**Reading a Nanobody Interface, One Step at a Time**

Start with an arginine. It sits on a helix of the target, carries a positive charge, and in the starting model it is touched by three neighboring residues of one binder loop. The target is an IPExxxVDY family protein from a Bacteroidota bacterium, and the binder is a nanobody, which reaches it mainly through three loops, CDR1, CDR2 and CDR3. Every structure and every binding effect described here is computed; none has been measured.

The target sequence: MAKFTLDIEYDYDFNLIGLCCHARDYKICWSINNYLGFDFTRQDNLKLITKVSTSEFSFFYYEDEDAQQEYSLISNRGTGGLLLPEQKQADYFLKLSGPVSNKQMERLIGKLKELDIIITAFPIEVEHLKSKQNLLLE

The starting nanobody: QVQLVESGGGLVRTGGSLRLSCAASGSISRNNVAKWYRQAPGLQREWIATIFRGGSTDYASSVEGRFTGSRENEETVYLYLNNLEPEDTAVYYCEVFDTRDFETYWGQGTQVTVSS

Co-folded model of the target and the binder:
């Protein structure tokens, strides 16, 4: 048996924000850092590998060890398509892992909307995404 | 968990100068952005300066050239008020956004009174 098999349950216990922004990846990263005080740094691109292609997406990362929070800023538009095709209206995603309440998320979304280059920001329900496995960054 | 304390206000004559400070304590984010506001009696609170985490600044046109903001460190920012006029009389507030809890914190304010 095998059934089982193992207990494979991927951790989708994170918050996701969609960002609508026409600016290039380095500009949105700089703006979030400069105006809100985050400390994102560019990483090697996130690679999504399929049988027929590899797509690469801009990837920025920040960890606050004292708050046990991890942040990822990821482009939705890559070299071979979208990271989350069901969310094609988003240009970027902000992923937050760690302890954050719904009210804290509402405040963060509000602050993001204050940035001139961000057209809008909205929470995304990860549970219902068909492509949510693409957000597992390890 | 963040406490902000403004200080440095007082009574000063027209043309005088003051240095305001805003000191944060507790578990403050190292990457804060601090803003200065003021509120004169009967008026709305007015944004006057932003001090970014790296020490660069932005000012409202009403105070540009007369007021200078600076960052000493991640916990303390200053606002230098020069060539003060009676119209600068107000309570001055500092505001900090904390990237750990996404809260905006305000101090209790420091009174600046400019006499003729």
């Amino acid at each position: 048996m095998a059934k089982f098999t193992l207990d494979i349950e991927y951790d989708y216990d994170f918050n996701l924000i969609g960002l609508c922004c026409h600016a290039r990846d380095y500009k949105i990263c700089w703006s979030i850092n400069n105006y809100l005080g985050f400390d994102f740094t560019r990483q090697d691109n996130l690679k999504l590998i399929t049988k027929v292609s590899t797509s690469e997406f801009s990837f920025f990362y920040y960890e606050d060890e004292d708050a046990q929070q991890e942040y990822s800023l990821i482009s939705n538009r890559g070299t071979g398509g979208l990271l989350l095709p069901e969310q094609k209206q988003a240009d970027y995603f902000l992923k937050l892992s760690g302890p954050v309440s719904n009210k804290q998320m509402e405040r963060l979304i509000g602050k993001l909307k204050e940035l001139d280059i961000i057209i809008t920001a909205f929470p995304i329900e990860v549970e219902h995404l068909k492509s949510k496995q693409n957000l597992l960054l390890e | 968990q963040v406490q902000l304390v403004e200080s440095g206000g007082g009574l000063v004559r027209t043309g005088g100068s003051l240095r305001l400070s805003c000191a944060a304590s507790g578990s403050i984010s190292r990457n804060n952005v601090a803003k200065w506001y003021r509120q004169a009696p009967g008026l709305q609170r007015e944004w006057i300066a932003t001090i970014f985490r790296g020490g660069s600044t932005d000012y409202a046109s009403s105070v540009e050239g007369r007021f200078t903001g600076s960052r000493e460190n991640e916990e303390t920012v200053y606002l230098y008020l020069n060539n003060l006029e009676p119209e600068d009389t107000a309570v001055y507030y500092c505001e900090v956004f904390d990237t750990r809890d996404f809260e905006t914190y305000w101090g209790q304010g420091t009174q600046v009174t400019v006499s003729s």

That arginine is the target's Arg107. Binder Glu103 forms a salt bridge with it, while the backbones of binder Asp101 and Phe102 hydrogen-bond to it. Nearby, Phe102 fills a greasy patch around the target's Tyr71, Leu96 and Leu108. Binder Phe97 lies on the target's Leu36 and Lys111, and binder Arg53, in CDR2, pairs with the target's Asp39. Each step below mutates the best design so far.

Step 1. The mutations are Asp101→Tyr and Thr104→Glu, both in CDR3. Under this pair, predicted affinity for the target goes down by a large margin, so the starting design stays. Asp101 had offered a backbone hydrogen bond to Arg107, and Thr104 only grazed Lys111. The model cannot place either new side chain with confidence, so the contacts give no explanation.

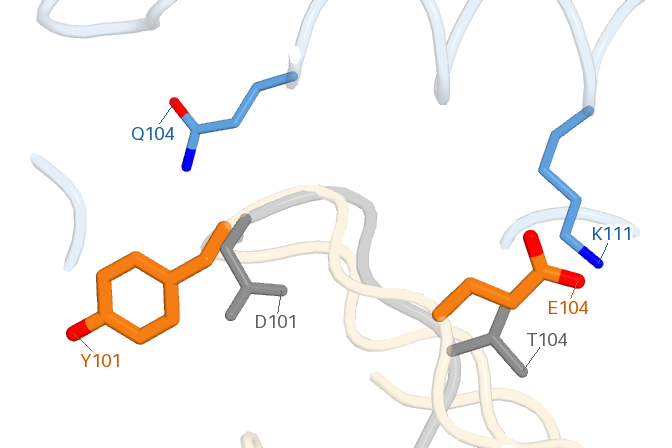
Asp101→Tyr and Thr104→Glu near the target's Gln104 and Lys111, with the old side chains in gray, the new ones in orange and the target's residues in blue. In every panel, a dashed line is a polar contact in that particular model; the text follows the consensus of the predictions, so the two can differ.

Step 2. Next come Asn31→Ser in CDR1 and Asp101→Arg in CDR3. Together in the binder they are expected to lower affinity for the target greatly, and neither is kept. Asn31 had rested against the target's Gly37; Ser31 makes no lasting contact. Arg101 loses the backbone bond to Arg107 and only skims it and Gln104. Placing a positive charge beside Arg107 probably doesn't help.

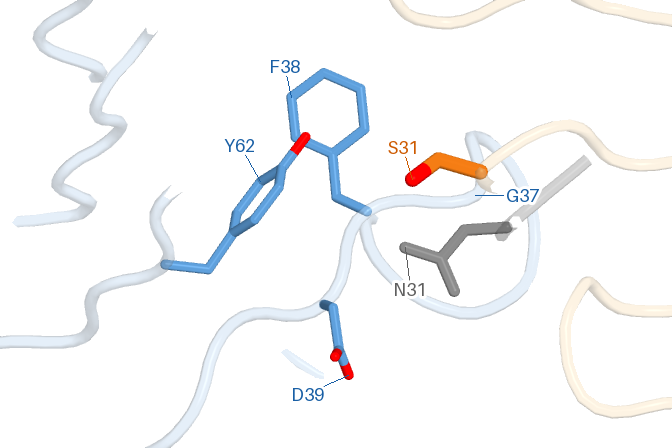
Asn31→Ser near the target's Gly37, Phe38, Asp39 and Tyr62.

Step 3. Three mutations arrive together: Val33→Tyr in CDR1, with Phe97→Asp and Arg100→Tyr in CDR3. Computed against the best design so far, the set is strongly negative for binding, and it is dropped. Val33 and Phe97 had both covered Leu36, while Arg100 lay on Ala67 and gave a backbone hydrogen bond to Gln69. None of the replacements has a trustworthy position. One likely cost is putting a charged aspartate where an aromatic ring had met greasy Leu36.

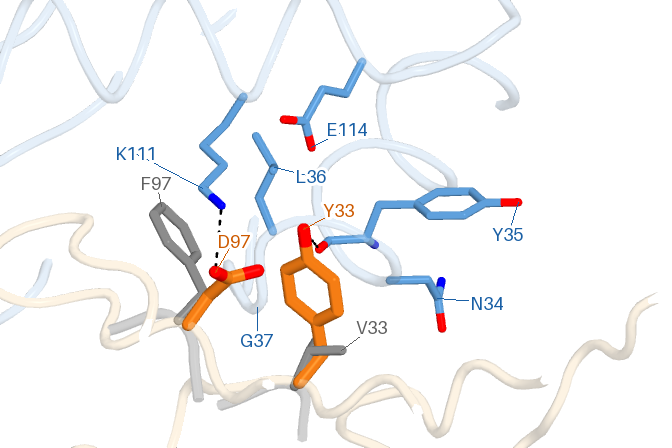
Val33→Tyr and Phe97→Asp near the target's Asn34, Tyr35, Leu36, Gly37, Lys111 and Glu114.

Step 4. Here Phe97→Lys and Arg100→Lys change two CDR3 positions. Under this double mutation, modelled affinity for the target goes down, again by a large margin, and the starting design survives. Phe97 had touched both Leu36 and Lys111. The new lysines cannot be placed reliably, but a lysine at 97 would bring a second positive charge toward Lys111, which is plausibly unfavorable.

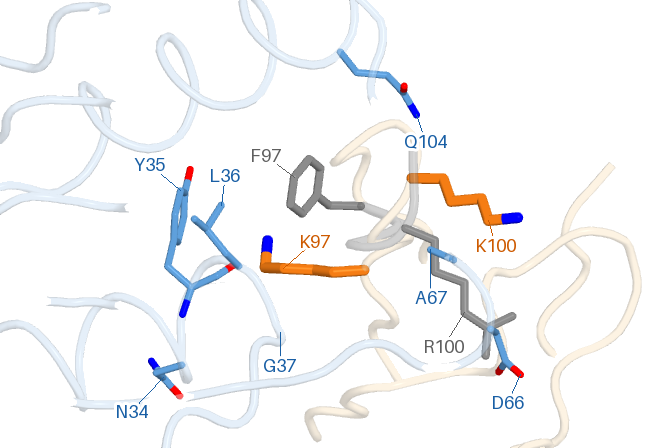
Phe97→Lys and Arg100→Lys near the target's Asn34, Tyr35, Leu36, Gly37, Asp66, Ala67 and Gln104.

Step 5. The pair is Asn31→Arg in CDR1 and Phe52→Thr in CDR2. In the binder it is expected to leave affinity for the target about where it was, so the best design so far does not change. Arg31 makes only a glancing contact with Gly37. Phe52 had covered the target's Asn34 and Tyr35; the smaller Thr52 keeps Asn34, and binder Val33 now reaches Tyr35. That substitute contact may offset part of the loss.

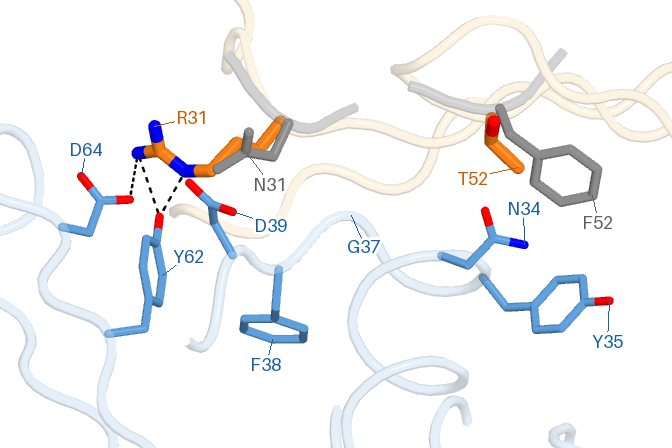
Asn31→Arg and Phe52→Thr near the target's Asn34, Tyr35, Gly37, Phe38, Asp39, Tyr62 and Asp64.

Step 6. Phe52→Thr returns, joined by Gly54→Phe in CDR2 and Thr99→Ala in CDR3. Computed against the best design so far, the trio is positive for binding, and all three mutations are carried forward. Thr52 still meets Asn34, Phe54 just grazes Asp39, and Ala99 stays against Gly37 and Phe38 although the backbone bond to Tyr71 is gone. Asn31's side chain now hydrogen-bonds to the backbone of Gly37. The gain belongs to the set; nothing here separates its members.

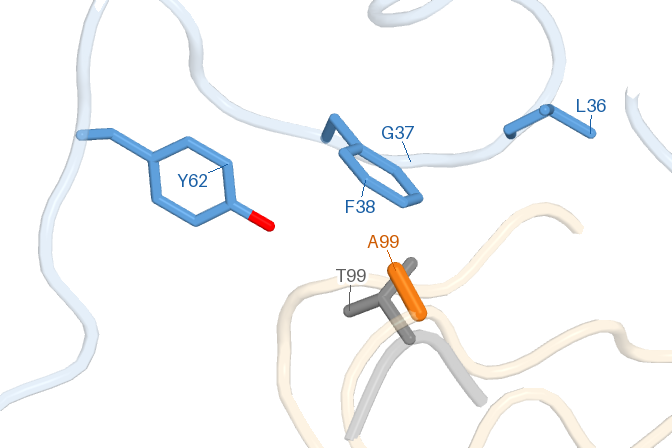
Thr99→Ala near the target's Leu36, Gly37, Phe38 and Tyr62.

Step 7. Two CDR3 neighbors change: Phe102→Tyr and Glu103→Asp. Under this pair, predicted affinity for the target goes down, and both are set aside. Tyr102 keeps most of the greasy patch and adds a hydrogen bond to Tyr71, while Asp103 keeps the salt bridge with Arg107. The losses lie elsewhere: Asn31 lets go of Gly37, and Arg53 loses its salt bridge with Asp39. Those losses may outweigh the local gains.

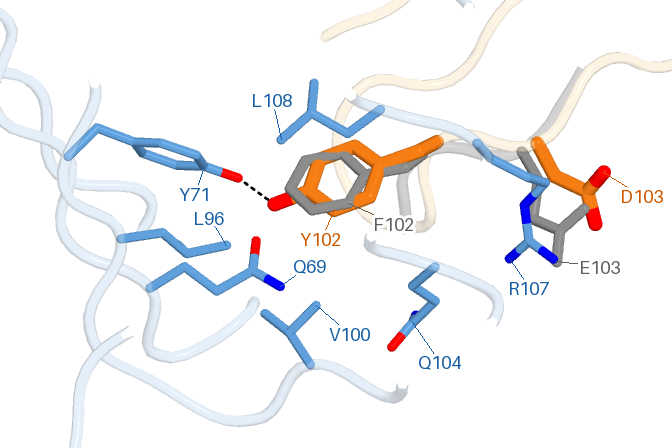
Phe102→Tyr and Glu103→Asp near the target's Gln69, Tyr71, Leu96, Val100, Gln104, Arg107 and Leu108.

Step 8. One mutation falls in each loop: Val33→Met, Arg53→Ile and Phe102→Leu. In the binder, the three are expected to lower affinity for the target, and none is kept. Met33 holds Tyr35 but leaves Leu36. Leu102 touches Phe38 and Gln104 but gives up most of the patch Phe102 had covered. Ile53 still meets Gly37, yet it has no charge to pair with Asp39, a likely part of the cost.

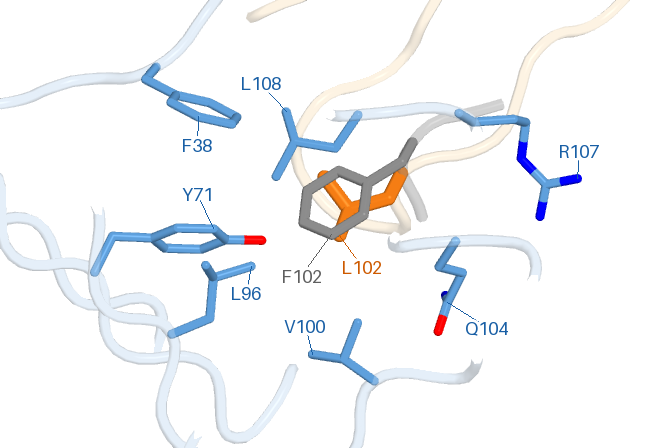
Phe102→Leu near the target's Phe38, Tyr71, Leu96, Val100, Gln104, Arg107 and Leu108.

Step 9. CDR3 takes Glu95→Asp and Ala99→Met. Computed against the best design so far, the pair is strongly negative for binding and goes no further. Glu95 had only brushed Lys111, and Asp95 makes no steady contact at all. Met99 touches more than alanine did, adding Leu36 and Tyr62 to Gly37 and Phe38. Even so, Asn31 loses its bond to Gly37, which may mean the bulkier side chain disturbs its surroundings.

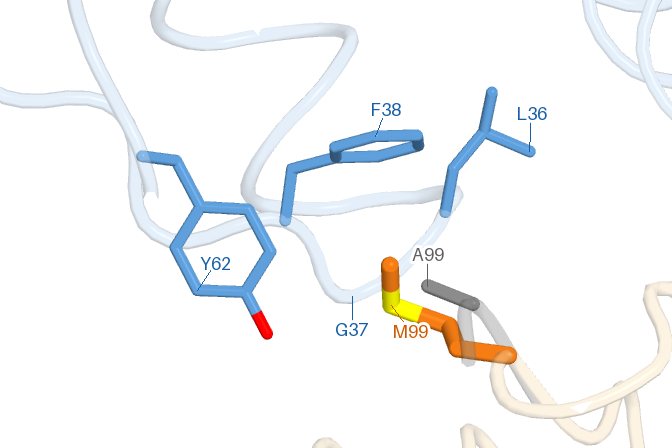
Ala99→Met near the target's Leu36, Gly37, Phe38 and Tyr62.

Step 10. Now Thr52→Ile in CDR2 meets Ala99→Tyr in CDR3. Under these mutations, modelled affinity for the target goes down sharply, and the best design so far remains. On paper the contacts grow: Ile52 reaches Trp30, Asn34 and Tyr35, and Tyr99 adds Tyr62 and a hydrogen bond to Asp64. The one listed loss is Arg53's packing against Gly37, too little to explain so large a drop.

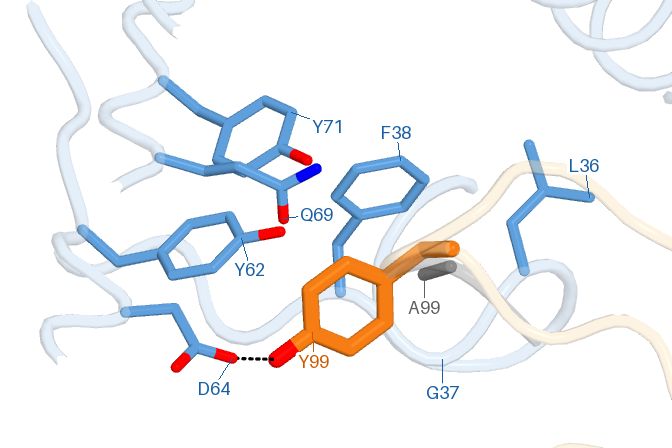
Ala99→Tyr near the target's Leu36, Gly37, Phe38, Tyr62, Asp64, Gln69 and Tyr71.

Step 11. Ala99→Tyr is back, with Asp58→Ala in CDR2 and Phe102→Leu in CDR3. In the binder this trio is expected to lower affinity for the target, and it is not carried forward. Tyr99 spreads over Leu36, Gly37, Phe38, Leu108 and Lys111, while Ala58 loses a faint touch on Tyr35. Val33, Thr52 and Phe97 each lose a contact, perhaps because the large tyrosine takes up room they had used.

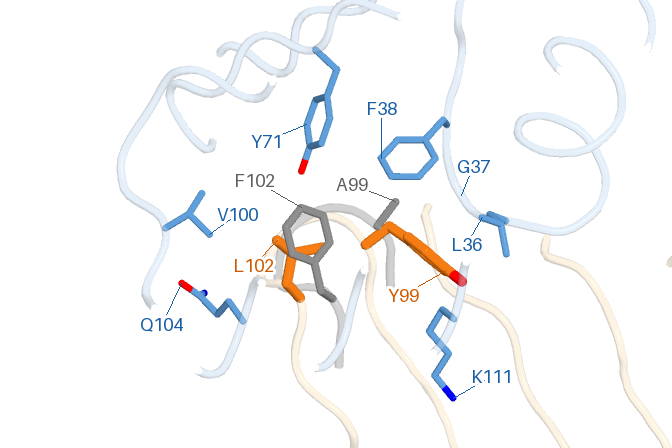
Phe102→Leu and Ala99→Tyr near the target's Leu36, Gly37, Phe38, Tyr71, Val100, Gln104 and Lys111.

Step 12. Three CDR3 positions change: Phe97→Leu, Arg100→Ser and Glu103→Phe. Computed against the best design so far, the outcome is negative for binding, and all three are dropped. Leu97 keeps Leu36 and Lys111, and Ser100 swaps packing on Ala67 for a hydrogen bond to Asp64. Phe103 still lies on Arg107 but, having no charge, cannot keep the salt bridge, which is one plausible cost.

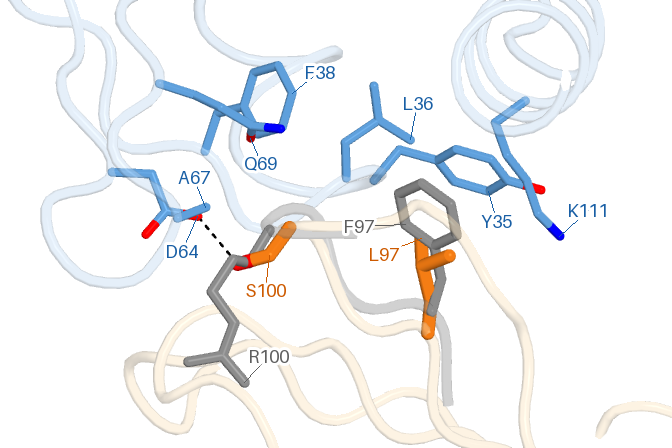
Arg100→Ser and Phe97→Leu near the target's Tyr35, Leu36, Phe38, Asp64, Ala67, Gln69 and Lys111.

Step 13. Asp58→Gln in CDR2 is paired with Glu103→Asp in CDR3. Under this pair, predicted affinity for the target goes down, so neither stays. Gln58 merely grazes Trp30 and Tyr35, and Asp103 preserves both packing and salt bridge at Arg107. The visible loss is Asn31's hydrogen bond to Gly37; the contacts at the mutated positions themselves do not account for the result.

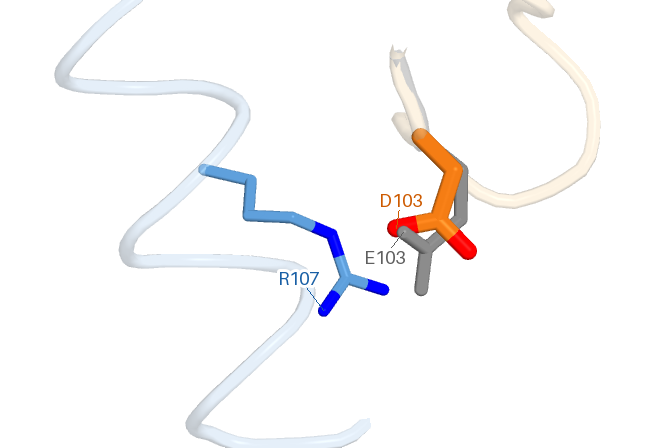
Glu103→Asp near the target's Arg107.

Step 14. Phe102→Leu and Thr104→Glu are made together in CDR3. In the binder they are expected to raise affinity for the target, and both are carried forward. Leu102 covers only Phe38 and Gln104, less than Phe102 did. Glu104, where threonine had scarcely met Lys111, now lies on Arg107 and Lys111 and forms a salt bridge with the lysine. Opposite charges probably help here, though Glu103 gives up its packing on Arg107.

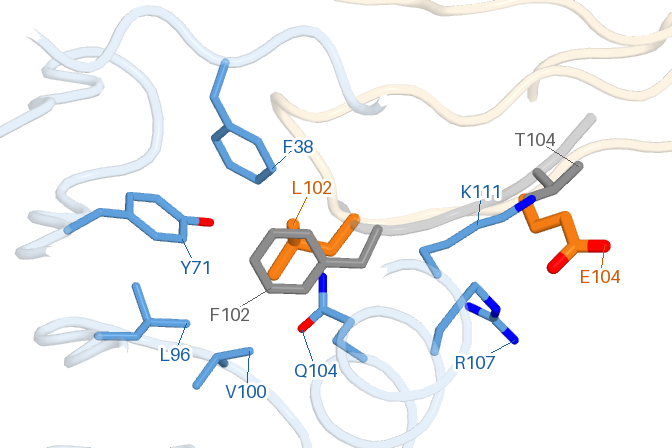
Phe102→Leu and Thr104→Glu near the target's Phe38, Tyr71, Leu96, Val100, Gln104, Arg107 and Lys111.

Step 15. The mutations are Ser56→Gln in CDR2 and Arg100→His in CDR3. Computed against the best design so far, the pair is positive for binding, and both are kept. Gln56 turns a faint touch on Asn34 into a hydrogen bond. Arg100 had packed on Asp64; His100 hydrogen-bonds to it and also covers Asp66 and Ala67. The added polar contacts may contribute, but the two mutations are not separated.

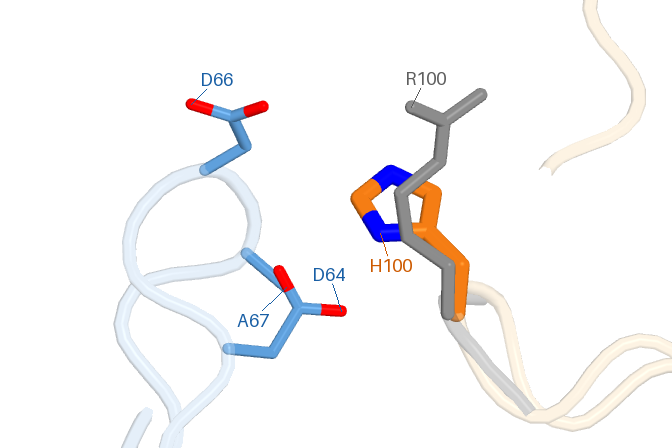
Arg100→His near the target's Asp64, Asp66 and Ala67.

Step 16. CDR3 now receives His100→Asn and Leu102→Trp. Under this pair, modelled affinity for the target goes down heavily, and histidine and leucine stay. Trp102 regains the whole greasy patch and hydrogen-bonds to Tyr71. Asn100, however, barely reaches Asp64 and Gln69. Losing the histidine's contacts may matter, yet the tryptophan's many new ones make the size of the drop hard to explain.

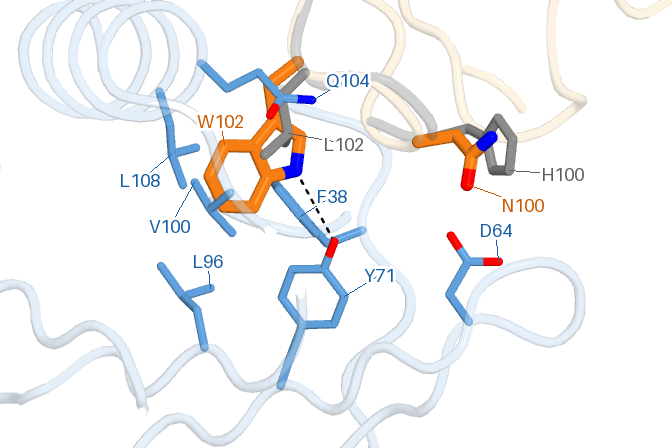
Leu102→Trp and His100→Asn near the target's Phe38, Asp64, Tyr71, Leu96, Val100, Gln104 and Leu108.

Step 17. Thr50→Val, at the edge of CDR2, joins Phe97→Leu in CDR3. In the binder, the two are expected to lower affinity for the target by a large margin, and neither is kept. Thr50 had lightly touched Tyr35; Phe97 had covered Leu36, Arg107 and Lys111. The new side chains have no dependable placement, so the contacts cannot say which change hurts.

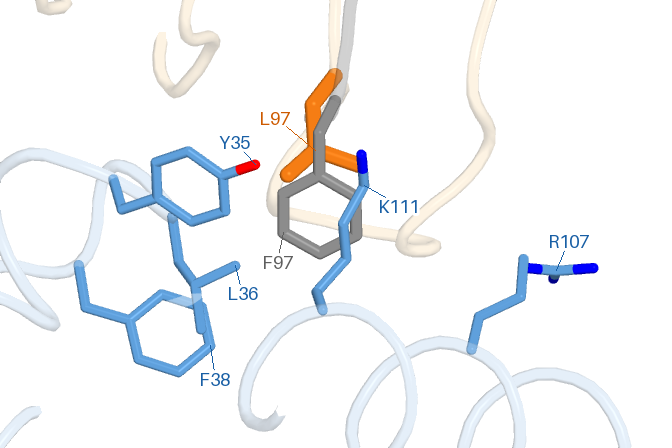
Phe97→Leu near the target's Tyr35, Leu36, Phe38, Arg107 and Lys111.

Step 18. Asn31→Ala in CDR1 is combined with Glu95→Gln in CDR3. Computed against the best design so far, the pair is negative for binding, and it is not carried forward. Ala31 cannot make the side-chain hydrogen bond that Asn31 gave to Gly37's backbone. Gln95, being neutral, loses the salt bridge with Lys111. Either loss could contribute.

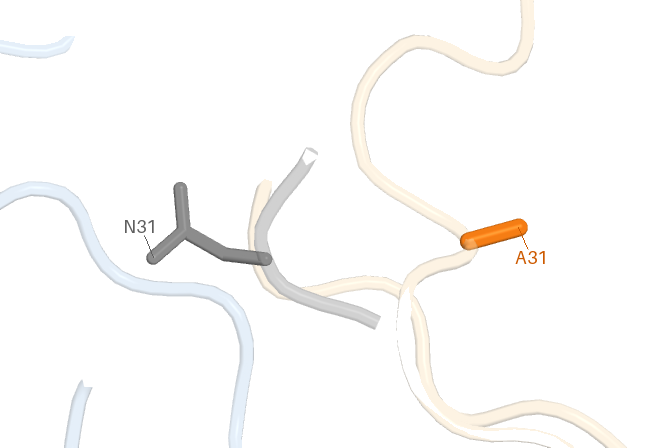
Asn31→Ala, with the old binder laid onto the new pose; no target residue is close enough to be drawn.

The overall best is therefore the design from step 15, predicted to bind far better than the start. It carries Phe52→Thr, Gly54→Phe, Ser56→Gln, Thr99→Ala, Arg100→His, Phe102→Leu and Thr104→Glu.

Its full sequence: QVQLVESGGGLVRTGGSLRLSCAASGSISRNNVAKWYRQAPGLQREWIATITRFGQTDYASSVEGRFTGSRENEETVYLYLNNLEPEDTAVYYCEVFDAHDLEEYWGQGTQVTVSS

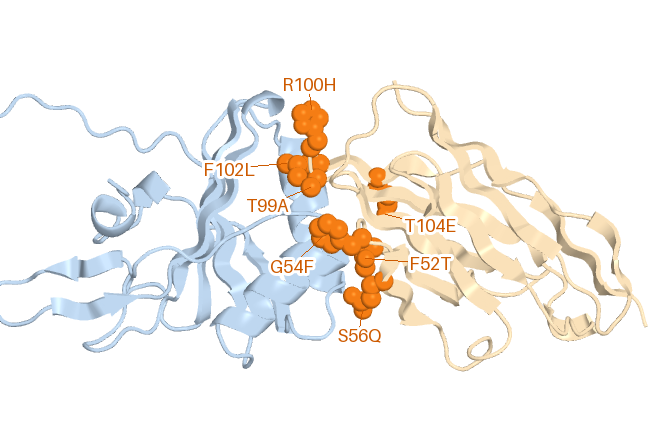
The whole complex, with the target in pale blue, the binder in pale orange and the side chains that differ from the start shown as orange spheres.

What, then, does this target want? The predictions favor acids facing its basic helix. Glu104 pairs with Arg107 and Lys111, and Glu95 with Lys111; shortening or neutralizing residue 95 came with losses, though always alongside another mutation. Glu104 is no guarantee, since it also appeared in the failed pair of step 1.

Position 97 favors phenylalanine over Leu36 and Lys111: aspartate, lysine and leucine all arrived in weaker predicted designs. Position 99 favors something small, as methionine and tyrosine gained contacts but never a better prediction. At 100, histidine suits the acidic patch of Asp64 and Asp66 best among the residues tried. At 102, leucine works beside Glu104 but not in its two earlier combinations, so its value seems to depend on its partners.

On the other side of the site, the predictions favor keeping Asn31 for Gly37's backbone, Arg53 for Asp39, and polar Thr52 and Gln56 for Asn34. Avoid extra positive charge near Arg107 and Lys111, and avoid judging a mutation by how many contacts it adds: several of the busiest side chains here came with large predicted losses. Because every step changed at least two residues, these remain preferences to test one at a time.